Researcher: The target is an acyltransferase from Silicimonas algicola, possibly just one domain of it. The site is mostly loops, with a few helical residues, and the binder is an 84-residue minibinder.

Target sequence: MLRSYGAKIGRSVQTYGHFFRGVPHGLELGDGVRIMKGALLSVDNIASSLTIGRDCYINRNTTIDCHVGIHVGERVAIGPNVYIGDFDHGPMAGSGRSMYGRKGEVIIEEDVWIGANATILRGVTIGVGATVGAGSVVTKNVDAGDMVAGNPARRIHDS

Starting binder: SMSKKVEAVIEKLEALQKEVSDILVTILNMIVQAKQSKGKNAKKIEKKLSKAFKELMKVYKAIDKVGHKMQEILEEVLEEEAEQ

Computed backbone of the complex, before any changes:
């Protein structure tokens, strides 16, 4: 169904219920991608681009909220209840928010592992083979091969 | 107040940009349909729709640009009002 609306969906993609909201033309899923129950991939507008490379695993109830560009490489494992977003709403008077806020592409390179309940914020690049500990809030880039944890996430040296 | 007037403009631009985006999505769906069609005019229709899409995308981008400029203005006005 999504392919007939312009999404690029690879072979052997597995999904467990409804997983997509928004503009299908901005969605690309590589071969063998698995999207577990309750996960939501959102492509907000005609200019947004969400790409997920082959053999990625997106666990239960994870949200990927794309307003600009979120690009996930190959063989990335994303744990349950993770939030990935590339956008902050602009401030307005009082508690209001506008759509003209700060934007920043999120790039998650191949072979990255993201633990359960992590938050990945706008403009972050997570380098090849890095590990993000469960419950972490990643506000800055993570170097390839590094392991980070905490809120805000910081490099944990070892392993 | 000035901040309220700027916010009103931003809200109108948001609504306008959303409507333009909806039209762009609709045209894109029509292009996909035309590509799948066996009708005599399918290729001609696809080309005309693609041209319309490109022109309207320019409008979308222009609205977006103005919206960001208005947001910058709002932030300056809010800062000035807070200093009073």
């Amino acid at each position: 169904m999504l392919r007939s609306y312009g999404a690029k969906i690879g072979r052997s993609v597995q999904t467990y219920g409804h997983f997509f909201r928004g503009v299908p033309h901005g969605l690309e899923l590589g071969d063998g991608v698995r999207i577990m129950k309750g996960a939501l991939l959102s492509v907000d507008n005609i200019a947004s681009s969400l790409t997920i490379g082959r053999d990625c695993y997106i666990n239960r109830n994870t949200t990927i909220d794309c307003h600009v560009g979120i690009h996930v490489g190959e063989r990335v494992a994303i744990g349950p209840n993770v939030y990935i977003g590339d956008f902050d709403h602009g401030p307005m008077a009082g508690s209001g928010r506008s759509m003209y806020g700060r934007k920043g592409e999120v790039i998650i390179e191949e072979d990255v592992w993201i633990g359960a309940n992590a938050t990945i914020l706008r403009g972050v690049t997570i380098g090849v083979g890095a590990t993000v500990g469960a419950g972490s809030v990643v506000t800055k880039n993570v170097d390839a091969g590094d392991m980070v944890a905490g809120n805000p996430a910081r490099r944990i040296h070892d392993s | 107040s000035m901040s309220k007037k700027v916010e009103a403009v931003i809200e109108k631009l948001e609504a306008l940009q959303k409507e333009v985006s909806d039209i762009l999505v609709t045209i894109l769906n029509m292009i996909v349909q035309a590509k799948q069609s066996k009708g005599k005019n399918a290729k001609k229709i696809e080309k005309k729709l693609s041209k319309a899409f490109k022109e309207l995308m320019k409008v979308y981008k222009a609205i977006d640009k103005v919206g960001h400029k208005m947001q910058e203005i709002l932030e300056e006005v809010l800062e000035e009002e807070a200093e009073q």

How do they meet?

Modeller: Every structure and outcome here is computed, and none is measured. The binder's first helix runs past target M92, M99, Y100, I46 and H25. Its second helix also meets target I46 and Y100, and forms a salt bridge from D64 to target K103. Each mutant is compared with the baseline, the best design so far.

Researcher: What happens with E14->N, F53->Y, G67->D and Q71->A in the binder?

Modeller: They are predicted to diminish binding sharply, leaving no reliable pose. In the baseline, E14 hydrogen-bonds to the backbone of target M99, Q71 to target S98 and the P91 backbone, and F53 rests on target I46. Shorter side chains at 14 and 71 may lose those bonds, but no substitution can be singled out.

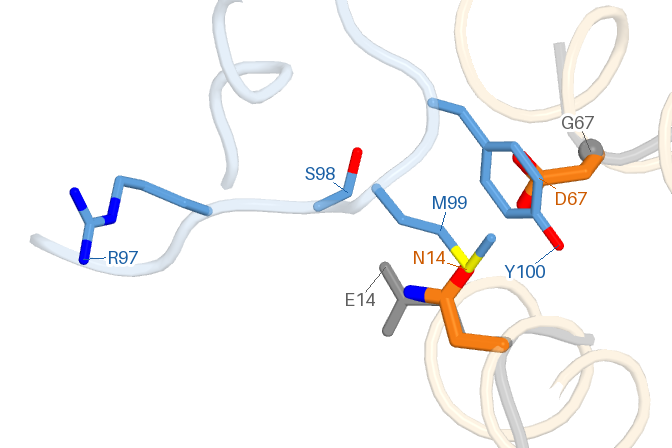
E14->N and G67->D, overlaid on the baseline pose near target S98, M99 and Y100, with old side chains gray, new ones orange and target residues blue. Dashes in these pictures mark polar contacts in a single prediction; some don't hold up in repeat predictions, and the text doesn't count them.

Researcher: And E7->A with S21->N?

Modeller: This pair is expected to help, and becomes the baseline. On the first helix, S21 only grazes target N45 and I46, whereas N21 sits against both and hydrogen-bonds to the I46 backbone. The longer amide's reach plausibly outweighs A7 giving up a bond to the backbone of target A93. Binder E14 also gains a bond to target S98.

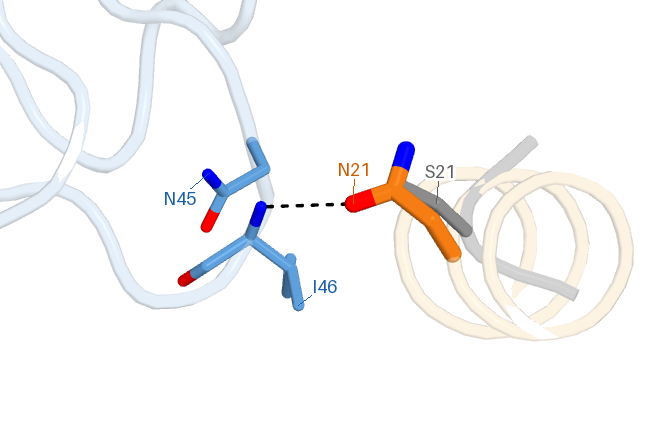
S21->N beside target N45 and I46.

Researcher: What about I10->Y, E11->T, V32->I and L74->M?

Modeller: That mutant is predicted to be harmful, so it is dropped. Y10 keeps target Y100 but trades M92 for S98, T11 lets go of M92, and M74 shifts from M92 to A93. I32 stays marginal, and E14 loses its S98 bond. Uncovering the target's hydrophobic methionine is a likely cost.

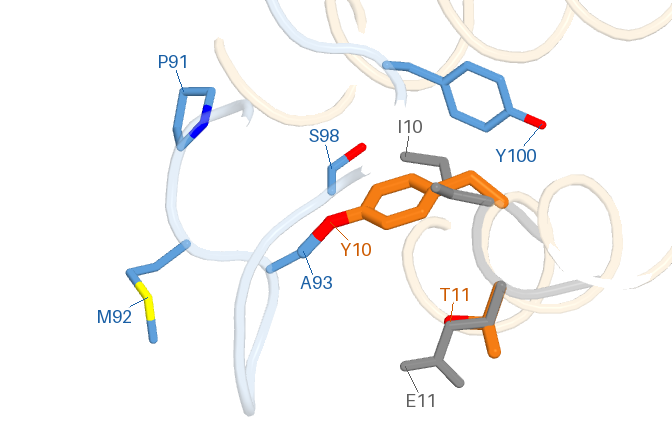
I10->Y and E11->T near target M92, S98 and Y100.

Researcher: Suppose we take E14->I, Q17->V, M57->F and G67->F.

Modeller: Expect them to hurt badly; no dependable pose emerges. Isoleucine and valine cannot make side-chain hydrogen bonds to the target's S98 to Y100 stretch, where E14 and Q17 are anchored. On the second helix, phenylalanines might also crowd target I46 and Y100.

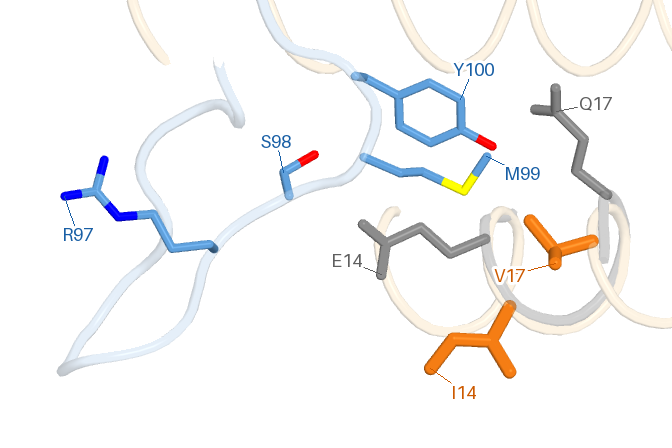
E14->I and Q17->V, overlaid on the baseline pose near target S98, M99 and Y100.

Researcher: How do E11->R, Q17->T, V32->A and Y60->W fare?

Modeller: They are predicted to be harmless but no improvement, so the baseline stands. T17 preserves the hydrogen bond to target Y100, and R11 adds one to the backbone of target R97. W60 spreads over target N45, I46 and A47 but loses tyrosine's bond to N45, while A32 falls out of contact. Gains and losses may cancel.

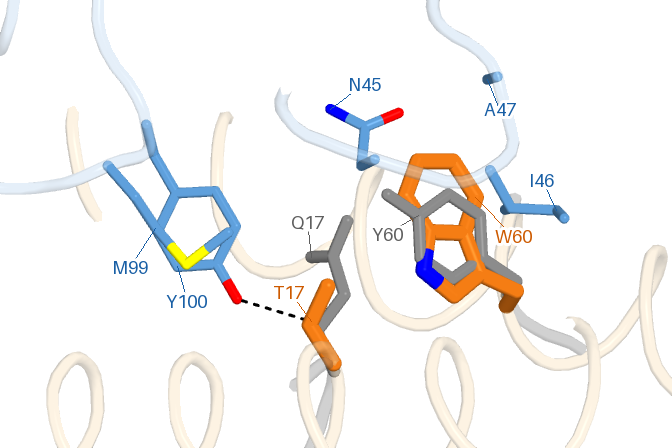
Y60->W and Q17->T with target N45, I46, A47, M99 and Y100.

Researcher: What do I10->V, L28->Y, H68->Y and M70->V do?

Modeller: Together they are predicted to boost binding, and all are carried forward. V10 still touches target M92 and Y100, with less bulk. Y68, on the second helix, keeps histidine's bond to the backbone of target G101 and lies against both G101 and Y100. Y28 retains target H25 but leaves I46, and position 70 has no lasting contact either way. Aromatic packing may contribute, though the contacts don't clearly explain the gain.

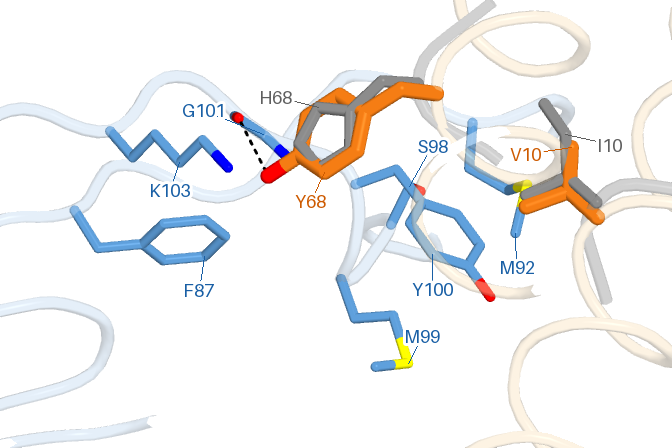
H68->Y and I10->V near target M92, Y100, G101 and K103.

Researcher: And E11->K with N29->P?

Modeller: These are predicted to be helpful, giving a new baseline. K11 settles against target M92, which E11 by now only brushes, perhaps through lysine's longer hydrocarbon stem. P29 meets target Y5 more fully than asparagine does, and binder V32 gains target S4. Proline usually strains a helix, but its ring may suit this aromatic neighbour.

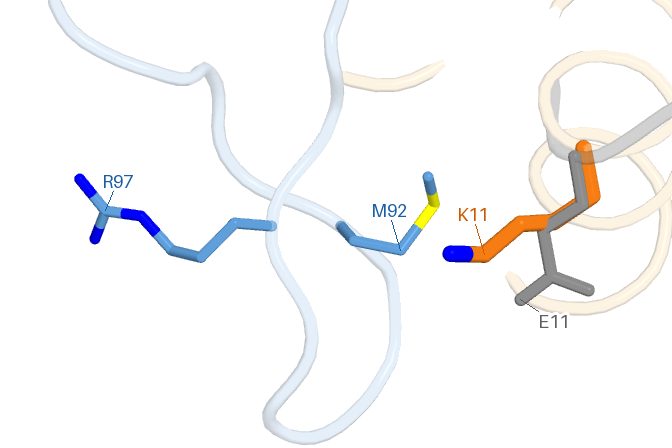
E11->K beside target M92 and R97.

Researcher: What comes of S3->R, A7->M, V25->A and L74->P?

Modeller: They are expected to hurt considerably and are discarded. A25 largely withdraws from target V23 and I46, and P74 loses target M92, as does binder K11. M7 keeps alanine's contact with M92, while R3 only skims target G94. Thinner hydrophobic packing is a plausible cause, and this proline may distort the second helix.

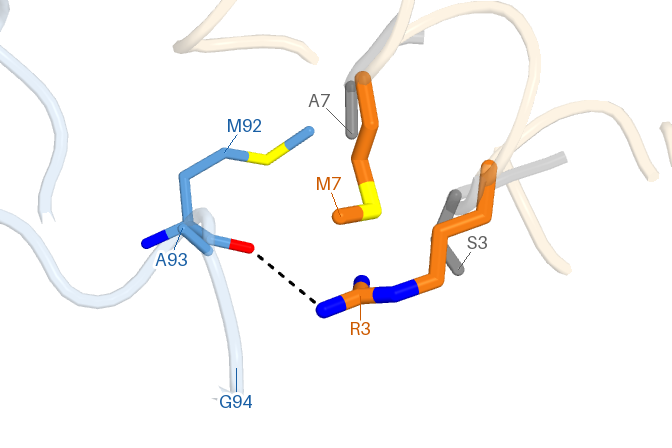
A7->M and S3->R near target M92, A93 and G94.

Researcher: How about V6->A, P29->N, Y60->S and Y68->S?

Modeller: The set is predicted to be very harmful, with no trustworthy placement. Baseline Y60 bonds to target N45 and covers I46, while Y68 lies against target Y100, G101 and K103. Serines are probably too small to replace those rings. Position 29 also gives up the proline that meets target Y5, whereas V6 has no stable contact to lose.

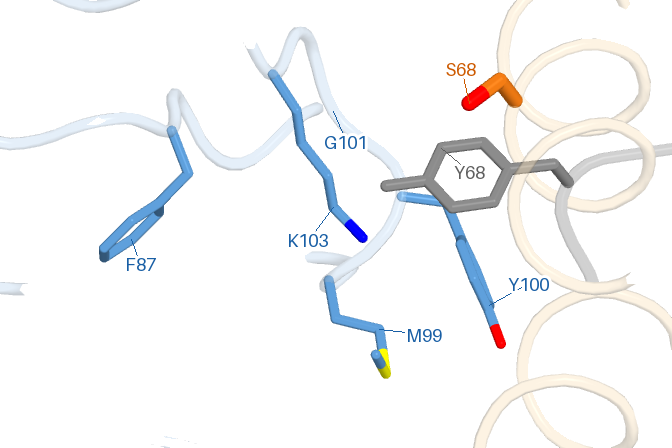
Y68->S near target Y100, G101 and K103.

Researcher: Consider K4->T, L13->V, Q17->F and Q71->L.

Modeller: Predicted binding diminishes steeply, and the pose is uncertain. Baseline L13, Q17 and Q71 surround target Y100, whereas K4 is peripheral. Phenylalanine and leucine lack the amides that bond to target Y100, S98 and P91, so I suspect this loop needs polar partners as well as hydrophobic cover.

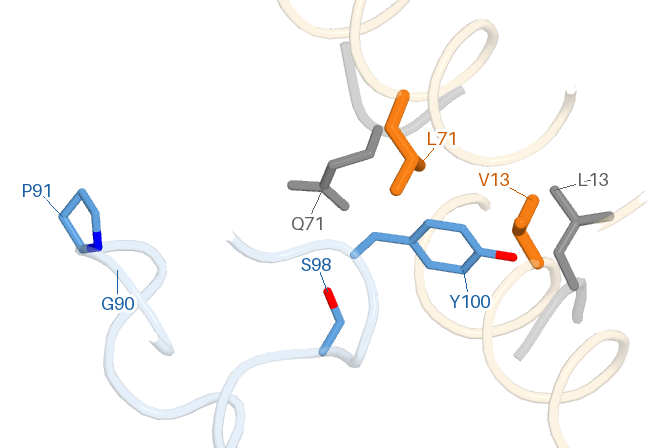
Q71->L and L13->V near target P91, S98 and Y100.

Researcher: What about V10->F and V25->I?

Modeller: A large loss of binding is predicted. Both keep their target partners, M92 and Y100 for F10, V23 and I46 for I25. Yet binder K11 loses M92, and L13 and E14 loosen their hold on Y100, despite new contacts elsewhere. As with tyrosine earlier, a ring at 10 may displace its neighbours, although I25 could share the blame.

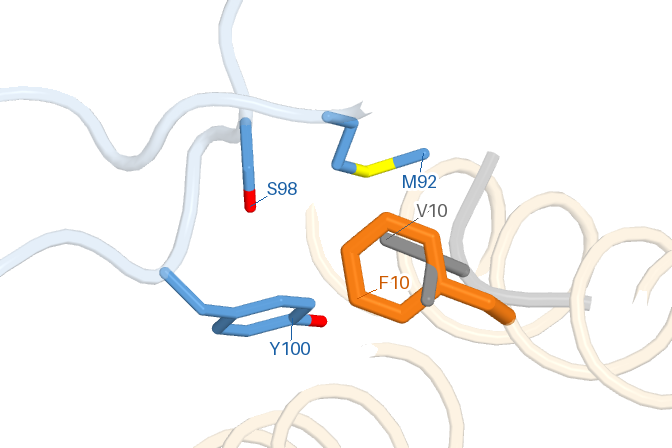
V10->F with target M92, S98 and Y100.

Researcher: And E14->R, Y28->F, Q71->D and L78->A?

Modeller: This mutant is expected to hurt greatly and cannot be placed with confidence. R14 reverses the charge beside target M99, and the shorter D71 may miss target P91 and S98. F28 removes a hydroxyl near target G6 and H25, and A78 shrinks a side chain resting on target A93. Their separate effects are unknown.

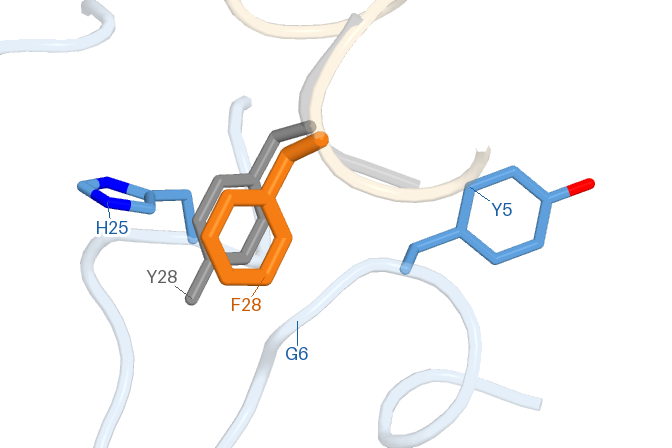
Y28->F, overlaid on the baseline pose near target Y5, G6 and H25.

Researcher: What happens with Y28->N and Y68->M?

Modeller: They are predicted to diminish binding markedly. M68 keeps target Y100 but loses K103 and G101, including the backbone bond. N28 stays on target H25 and trades G6 for a bond to the Y5 backbone. The lost anchoring at 68 seems the likelier cause, though both rings go together.

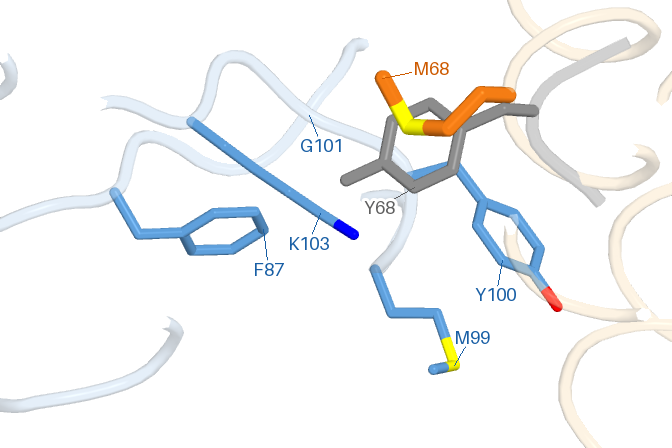
Y68->M near target Y100, G101 and K103.

Researcher: Take A7->L, E14->G, Y60->R and E75->A.

Modeller: The prediction is strongly harmful, without a credible pose. Glycine removes the side chain lying along target M99 and Y100 and may destabilise the helix. R60 replaces the ring over target I46 with a charge, L7 adds bulk by target M92, and A75 shortens the reach toward target P91. Any of these could matter.

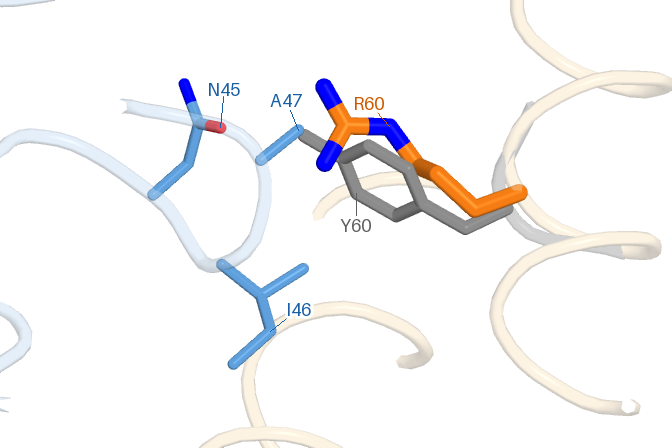
Y60->R, overlaid on the baseline pose near target N45, I46 and A47.

Researcher: How do K4->M and L24->F compare?

Modeller: They are expected to hurt a great deal, although both touch more of the target. M4 reaches A93 and G94, and F24 adds V23 and H25 to leucine's contact with I46. However, binder F53 loses target I46. The new ring may disturb how the helices fit around it, but the contacts hardly explain so large a drop.

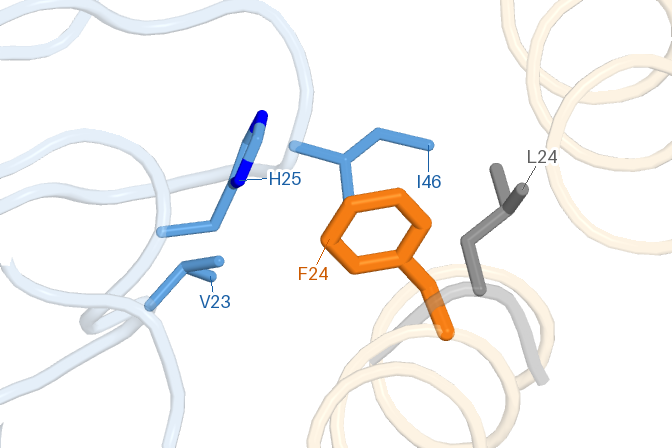
L24->F with target V23, H25 and I46.

Researcher: What about E14->F, Y28->T, G67->I and L74->M?

Modeller: These are predicted to be severely harmful, and no reliable pose results. F14 cannot make glutamate's side-chain bond to the target M99 backbone, and I67 adds bulk next to target Y100. T28 removes the ring beside target H25, and M74 alters a contact with target M92. Positions 14 and 67 are suspects, but neither is ever changed alone.

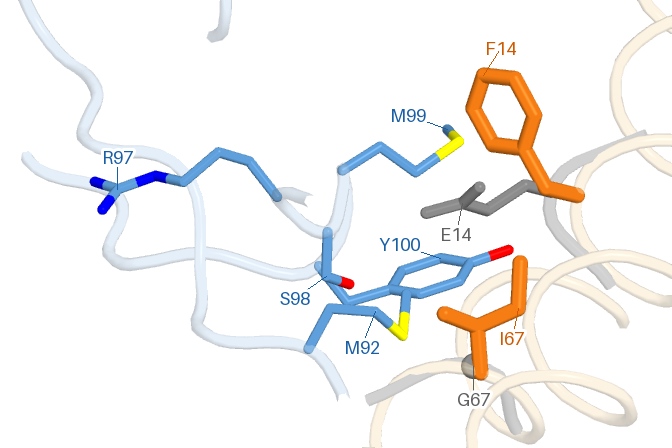
E14->F and G67->I, overlaid on the baseline pose near target S98, M99 and Y100.

Researcher: And K4->L with L74->F?

Modeller: The pair is predicted to be harmless, with no clear gain, and is not kept. L4 only brushes target A93, as lysine does, and F74 takes over leucine's contact with target M92. Binder E14 picks up a bond to target S98. Position 74 apparently has room for a ring.

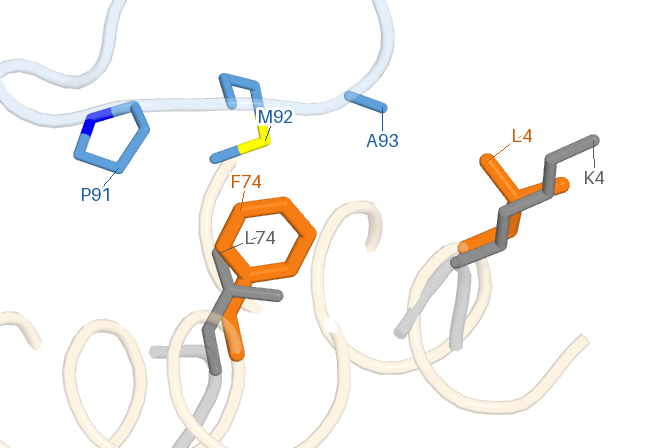
L74->F and K4->L near target P91, M92 and A93.

Researcher: Which design comes out best overall?

Modeller: The one carrying E7->A, I10->V, E11->K, S21->N, L28->Y, N29->P, H68->Y and M70->V. It is predicted to bind far better than the start, with a confidently modelled interface.

Final binder: SMSKKVAAVVKKLEALQKEVNDILVTIYPMIVQAKQSKGKNAKKIEKKLSKAFKELMKVYKAIDKVGYKVQEILEEVLEEEAEQ

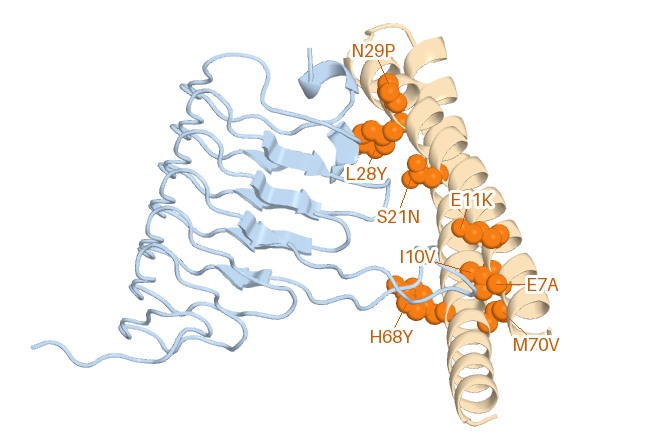
The whole final complex, with the target pale blue, the binder pale orange and side chains that differ from the start as orange spheres.

Researcher: So what does this target want from a binder?

Modeller: The predictions favor hydrophobic cover combined with hydrogen bonds to its loops. Around target M92 and Y100, they favor compact binder residues at 7 and 10, lysine at 11, leucine at 13, and leucine or phenylalanine at 74. Binder E14, Q17 and Q71 supply polar anchors, Y68 bonds to the target G101 backbone, and D64 pairs with target K103.

Around target I46, they favor N21 for its backbone bond, with L24, V25, F53, M57 and an aromatic at 60 providing cover. Binder Y28 and P29 extend the interface to target H25 and Y5.

They disfavor rings at 10 and 24, proline at 74, shrinking the tyrosines, and replacing E14, G67 or Q71. Because these substitutions all come in groups, each preference for a single position remains an inference.